The target is a nitroreductase domain-containing protein from Clostridia.

Target sequence: MDFFETVSKRGSYRREFVNEIIPQEDLEQIIMAGIKAPSGYNHQTTSFIVITNKEFMKKLATIIDTPAMQTASAMIIPLSEYWQAENGLSFEIEDYASATENVMLAITAKGYAGVWIDGQIKLCDAGERIAAVLNIPEGKHIRAIIPMGKPMHEVTQREKKPLQERVTFIS

Starting minibinder: GIEELKAELAALEAKAQPVIEAQREVSKMVWNLEVELDIPPGGPNSKAIEKEIQELHKVLAVYDEIHKPLKRQIRKVERQIKALQ

All structures and effects on binding described here are computed predictions, not measurements.

Q: Could glutamate in place of the binder's Trp31, with tyrosine in place of Arg75, weaken the interaction with the target?

A: Yes, the pair is predicted to weaken it, so the starting design remains the baseline for further substitutions. Trp31, on helix 1, lies against the target's Arg14, Thr66, Ala68, Val115 and Ile117, while Arg75, on helix 2, forms a salt bridge with target Glu128. The new design cannot be placed reliably on the target, and neither substitution can be blamed alone.

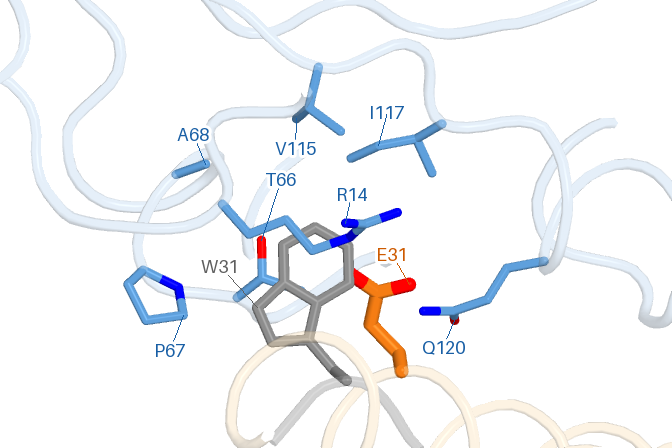
Glutamate (orange) in place of Trp31 (gray), with target residues in blue, including Arg14, Thr66, Val115 and Ile117. Throughout, dashed lines are the polar contacts of just the one model drawn; some don't hold up in repeat predictions, and the text doesn't count them.

Q: Can valine in place of Gln23 be regarded as beneficial for engaging the target?

A: Yes, the predicted benefit is large, and this design becomes the baseline. Glutamine on helix 1 only grazes the target's Leu123 and Cys124, whereas valine nestles against both, probably because a nonpolar side chain suits this hydrophobic patch. Helix 2 also joins in: Leu60 meets target Leu123, Asp64 hydrogen-bonds to the backbone of Cys124, and His67 rests against that cysteine.

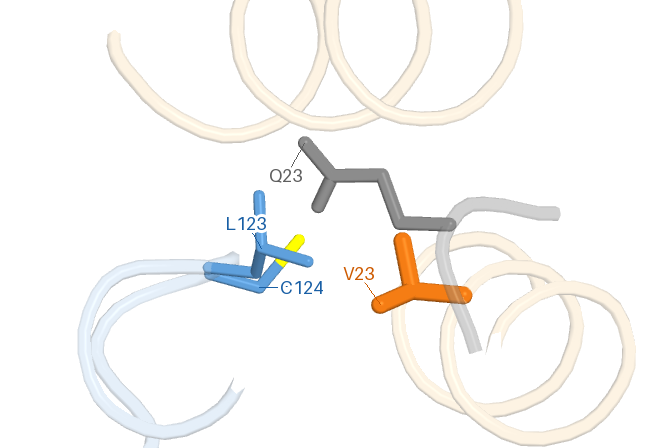
Valine in place of Gln23, with target Leu123 and Cys124.

Q: Does glutamate in place of Val35 confer improved recognition of the target?

A: No, predicted recognition worsens. Val35, on helix 1, touches the target's Arg14 and Arg15. Glutamate gains a salt bridge with Arg15 but loses Arg14, suggesting that nonpolar contact with both arginines is worth more here than an added charge pair.

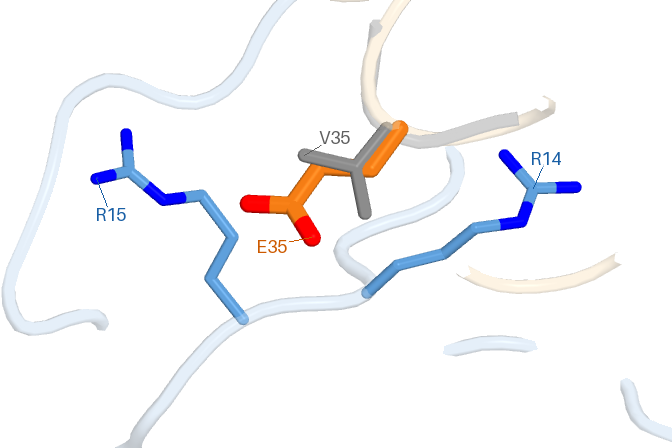
Glutamate in place of Val35, with target Arg14 and Arg15.

Q: Could you check whether isoleucine in place of His67, with asparagine in place of Lys71, gives the target a stronger partner than the baseline?

A: It gives a weaker one, as modelled. On helix 2, position 67 keeps the target's Cys124 but loses Asp125. Position 71 trades a salt bridge with target Glu128 for a hydrogen bond to Asp125. The two effects cannot be separated.

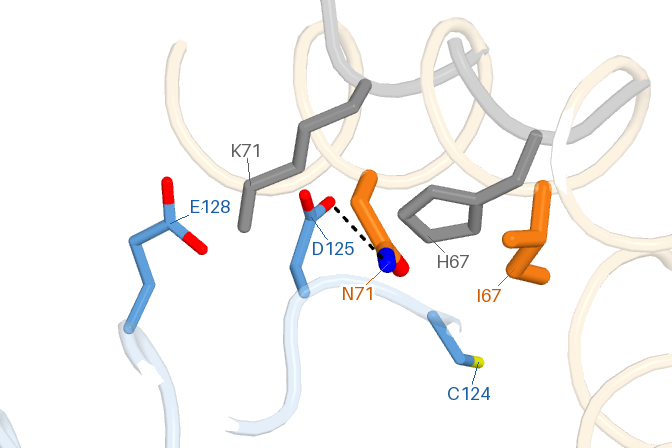
Isoleucine in place of His67 and asparagine in place of Lys71, with target Cys124, Asp125 and Glu128.

Q: Does tyrosine in place of Trp31, with phenylalanine in place of Asp64, improve binding?

A: No, predicted binding is far worse. Tyrosine keeps the target's Arg14 and Thr66 but exchanges Val115 and Ile117 for Pro67. Phenylalanine merely brushes target Lys122, giving up aspartate's contact with Leu123 and its hydrogen bond to Cys124. The binder's Leu60 also leaves Leu123, though its Ile20 gains Cys124. Disturbing both helices may explain the size of the drop.

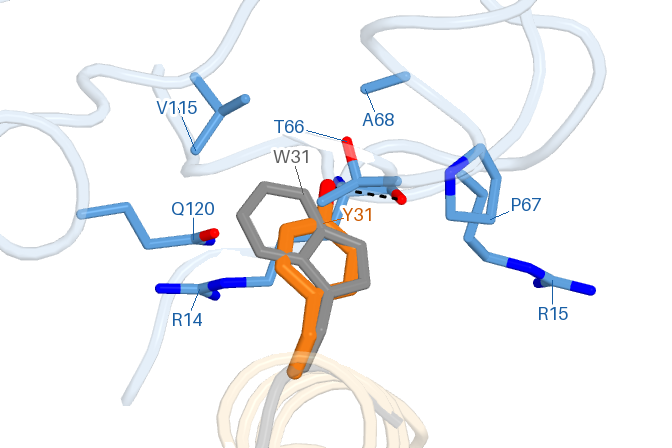
Tyrosine in place of Trp31, with target residues including Arg14, Thr66, Pro67 and Val115.

Q: Could aspartate in place of His67 weaken the interaction?

A: That is unlikely; it is expected to stay similar, and the baseline keeps histidine. Aspartate still touches the target's Cys124 but not Asp125, and the binder's Arg75 loses its salt bridge with target Glu128. Neither lost contact appears essential.

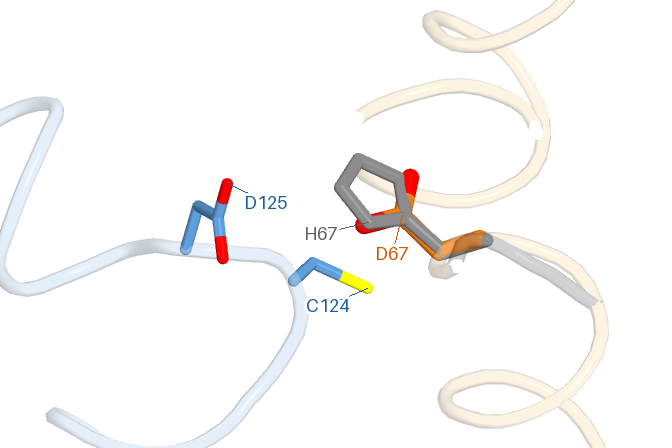
Aspartate in place of His67, with target Cys124 and Asp125.

Q: Can proline in place of Ile20, with lysine in place of Glu34, be regarded as beneficial?

A: No, this helix 1 pair is predicted to be detrimental. Proline gives up the target's Arg129, scarcely reaches Cys124 and may strain the helix. Lysine loses the salt bridge and backbone hydrogen bond to target Arg158 and brings a positive charge near Arg14. Either substitution could outweigh the contact that binder Trp31 gains with target Ala68.

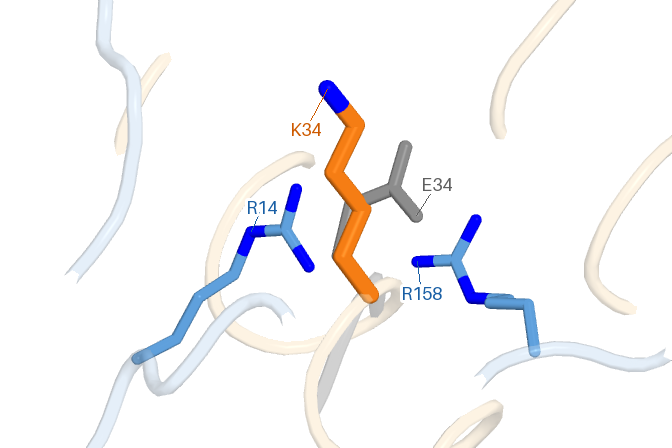
Lysine in place of Glu34, with target Arg14 and Arg158.

Q: Does aspartate in place of Glu34 confer improved recognition?

A: No, computed recognition is essentially unaffected, and glutamate stays. The shorter acid still lies against the target's Arg14 and preserves both the salt bridge and the backbone hydrogen bond to Arg158, so either length seems to fit.

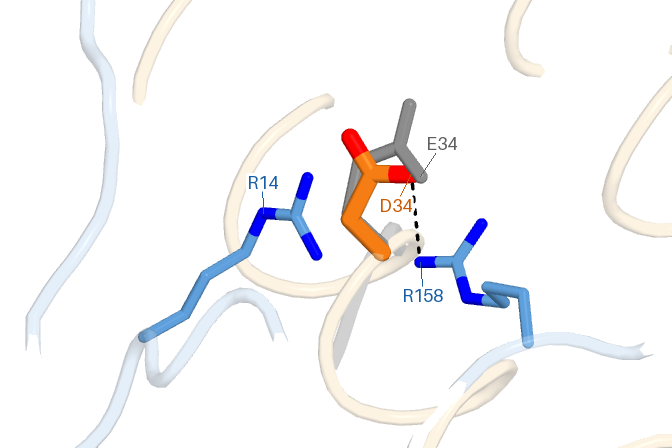
Aspartate in place of Glu34, with target Arg14 and Arg158.

Q: Could you check whether glutamates in place of Leu60 and Ile66 give the target a stronger partner?

A: Yes, they give a stronger predicted partner, and both helix 2 substitutions enter the baseline. Position 60 touches the target's Leu123 before and after, while position 66 has no lasting contact in either design. The contacts do not explain the gain or show which substitution supplies it.

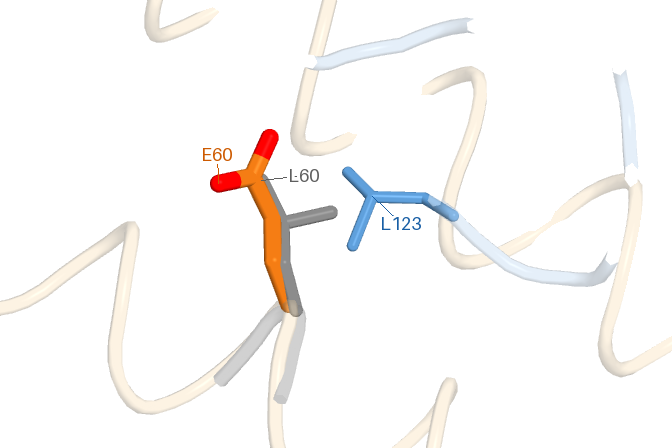
Glutamate in place of Leu60, with target Leu123.

Q: Does glutamine in place of Glu34 improve binding?

A: No, the predicted effect is roughly neutral, so the baseline stands. Glutamine keeps the contact with target Arg14 and the backbone hydrogen bond to Arg158, and another hydrogen bond replaces the salt bridge. A neutral polar group apparently suffices.

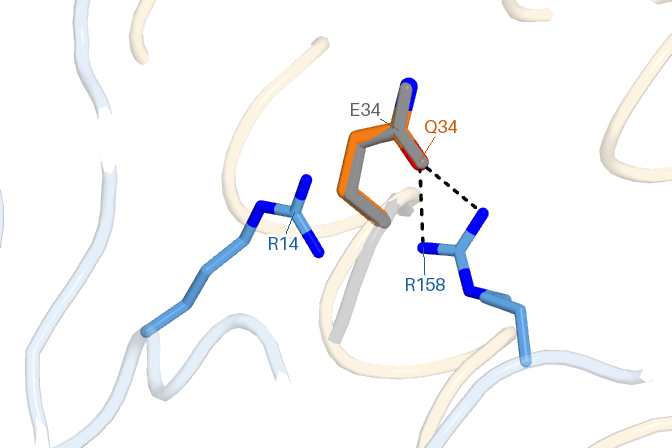
Glutamine in place of Glu34, with target Arg14 and Arg158.

Q: Could glutamate in place of Gln17, with leucine in place of Tyr63, weaken the interaction?

A: Probably not; the modelled interaction stays similar, and neither is kept. Before and after, position 17 on helix 1 has no persistent target contact, and position 63 on helix 2 only skims target Cys124. The binder's Arg24 comes near the like-charged target Arg129, with no evident net cost.

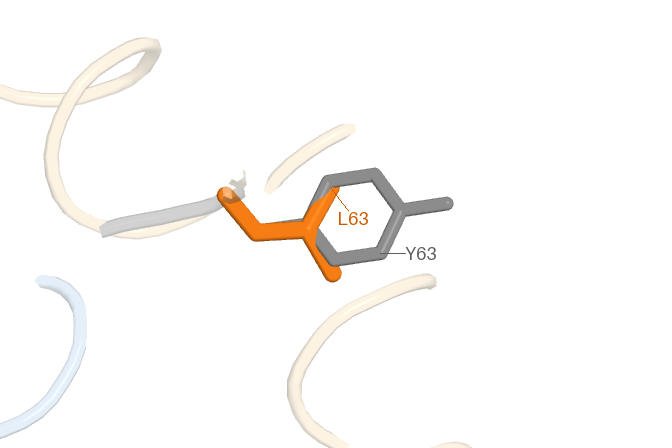
Leucine in place of Tyr63, with no target residue near enough to draw.

Q: Can tyrosine in place of Trp31, on its own, be regarded as beneficial?

A: No, it is computed to be detrimental. Tyrosine retains the hydrogen bond to the backbone of target Arg14, but again meets Pro67 instead of Val115 and Ile117. Tryptophan's larger ring system probably matters because it makes that bond while also reaching both hydrophobic residues.

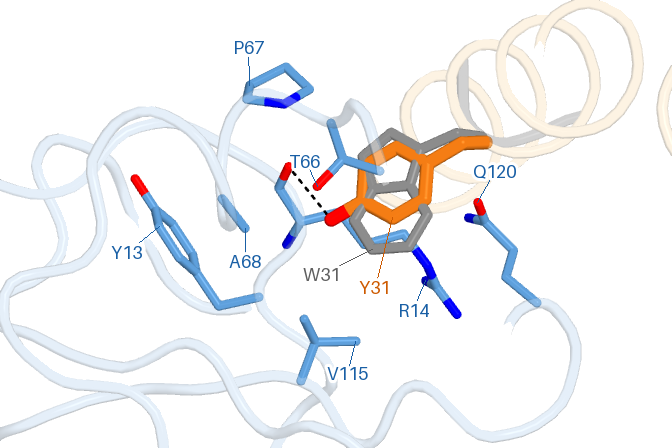
Tyrosine in place of Trp31, with target residues including Tyr13, Arg14, Thr66, Pro67 and Val115.

Q: Does tyrosine in place of Ile20, with leucine in place of Asp38, confer improved recognition?

A: No, recognition is predicted to worsen. At the end of helix 1, leucine lies along target Thr156 to Arg158 and keeps the backbone hydrogen bond to Thr156, but forfeits salt bridges with Arg14 and Arg158. Tyrosine keeps target Arg129, adding Cys124 and a hydrogen bond to the Ile63 backbone.

Elsewhere, the binder's Gln17, Trp31 and Glu50 gain contacts, while its Glu34 loses a backbone hydrogen bond and its His67 leaves target Asp125. The lost salt bridges may outweigh the gains, though neither substitution is tested alone.

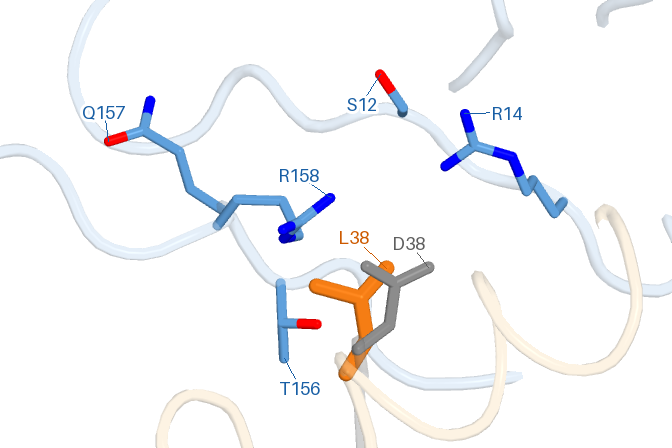
Leucine in place of Asp38, with target Ser12, Arg14, Thr156, Gln157 and Arg158.

Q: Could you check whether serine in place of Lys71 gives the target a stronger partner?

A: Yes, a stronger one is predicted, and serine joins the baseline. Lysine leans on the target's Asp125 and pairs with Glu128; serine simply hydrogen-bonds to Asp125. Its small size may suit this loop. Asparagine also makes that bond in a poorer design, although alongside a second substitution.

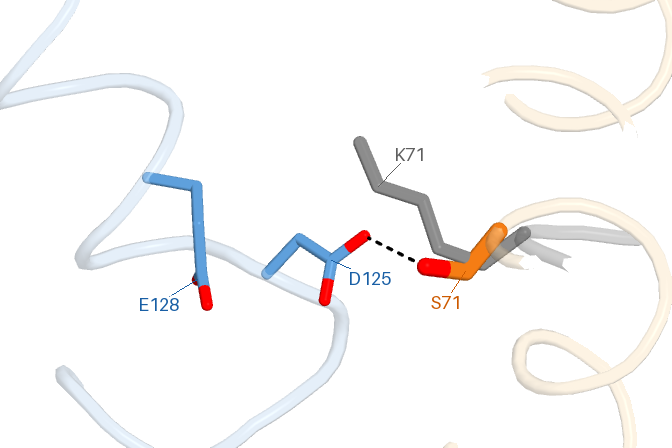
Serine in place of Lys71, with target Asp125 and Glu128.

Q: Does isoleucine in place of Val35 improve binding?

A: No, it is predicted to be roughly neutral, and valine stays. Both branched, nonpolar side chains rest against the target's Arg14 and Arg15, so the extra carbon seems to add little.

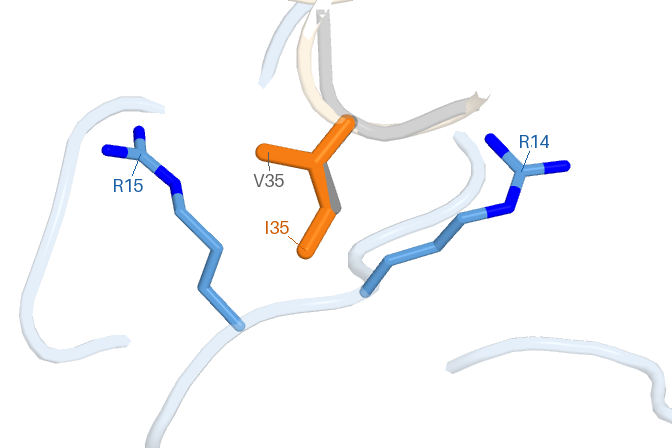
Isoleucine in place of Val35, with target Arg14 and Arg15.

Q: Which design ranks best overall?

A: The one carrying Val23, Glu60, Glu66 and Ser71, which is predicted to bind far better than the start. Its interface is modelled with confidence, and its Arg75 now pairs with target Asp125.

Its sequence: GIEELKAELAALEAKAQPVIEAVREVSKMVWNLEVELDIPPGGPNSKAIEKEIQELHKVEAVYDEEHKPLSRQIRKVERQIKALQ

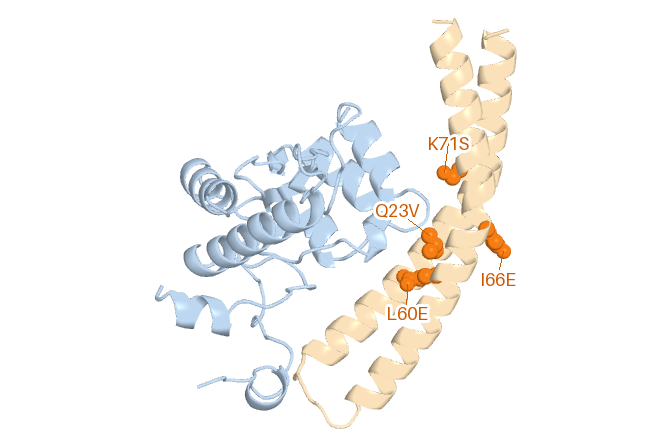
The final complex, with the target pale blue, the binder pale orange and side chains that differ from the start as orange spheres.

Q: What does this target want from a binder?

A: On helix 1, the predictions favor valine at 23 against the target's Leu123 and Cys124, tryptophan at 31 reaching Val115 and Ile117, and valine or isoleucine at 35. Facing target Arg14 and Arg158, they favor an acid or glutamine at 34 and, less certainly, aspartate at 38. On helix 2, they favor serine at 71 beside target Asp125, glutamates at 60 and 66 taken together, and probably aspartate at 64.

They disfavor tyrosine at 31 and glutamate at 35. Proline at 20, glutamate at 31, lysine at 34, leucine at 38 and phenylalanine at 64 also look best avoided, though that evidence comes only from paired substitutions.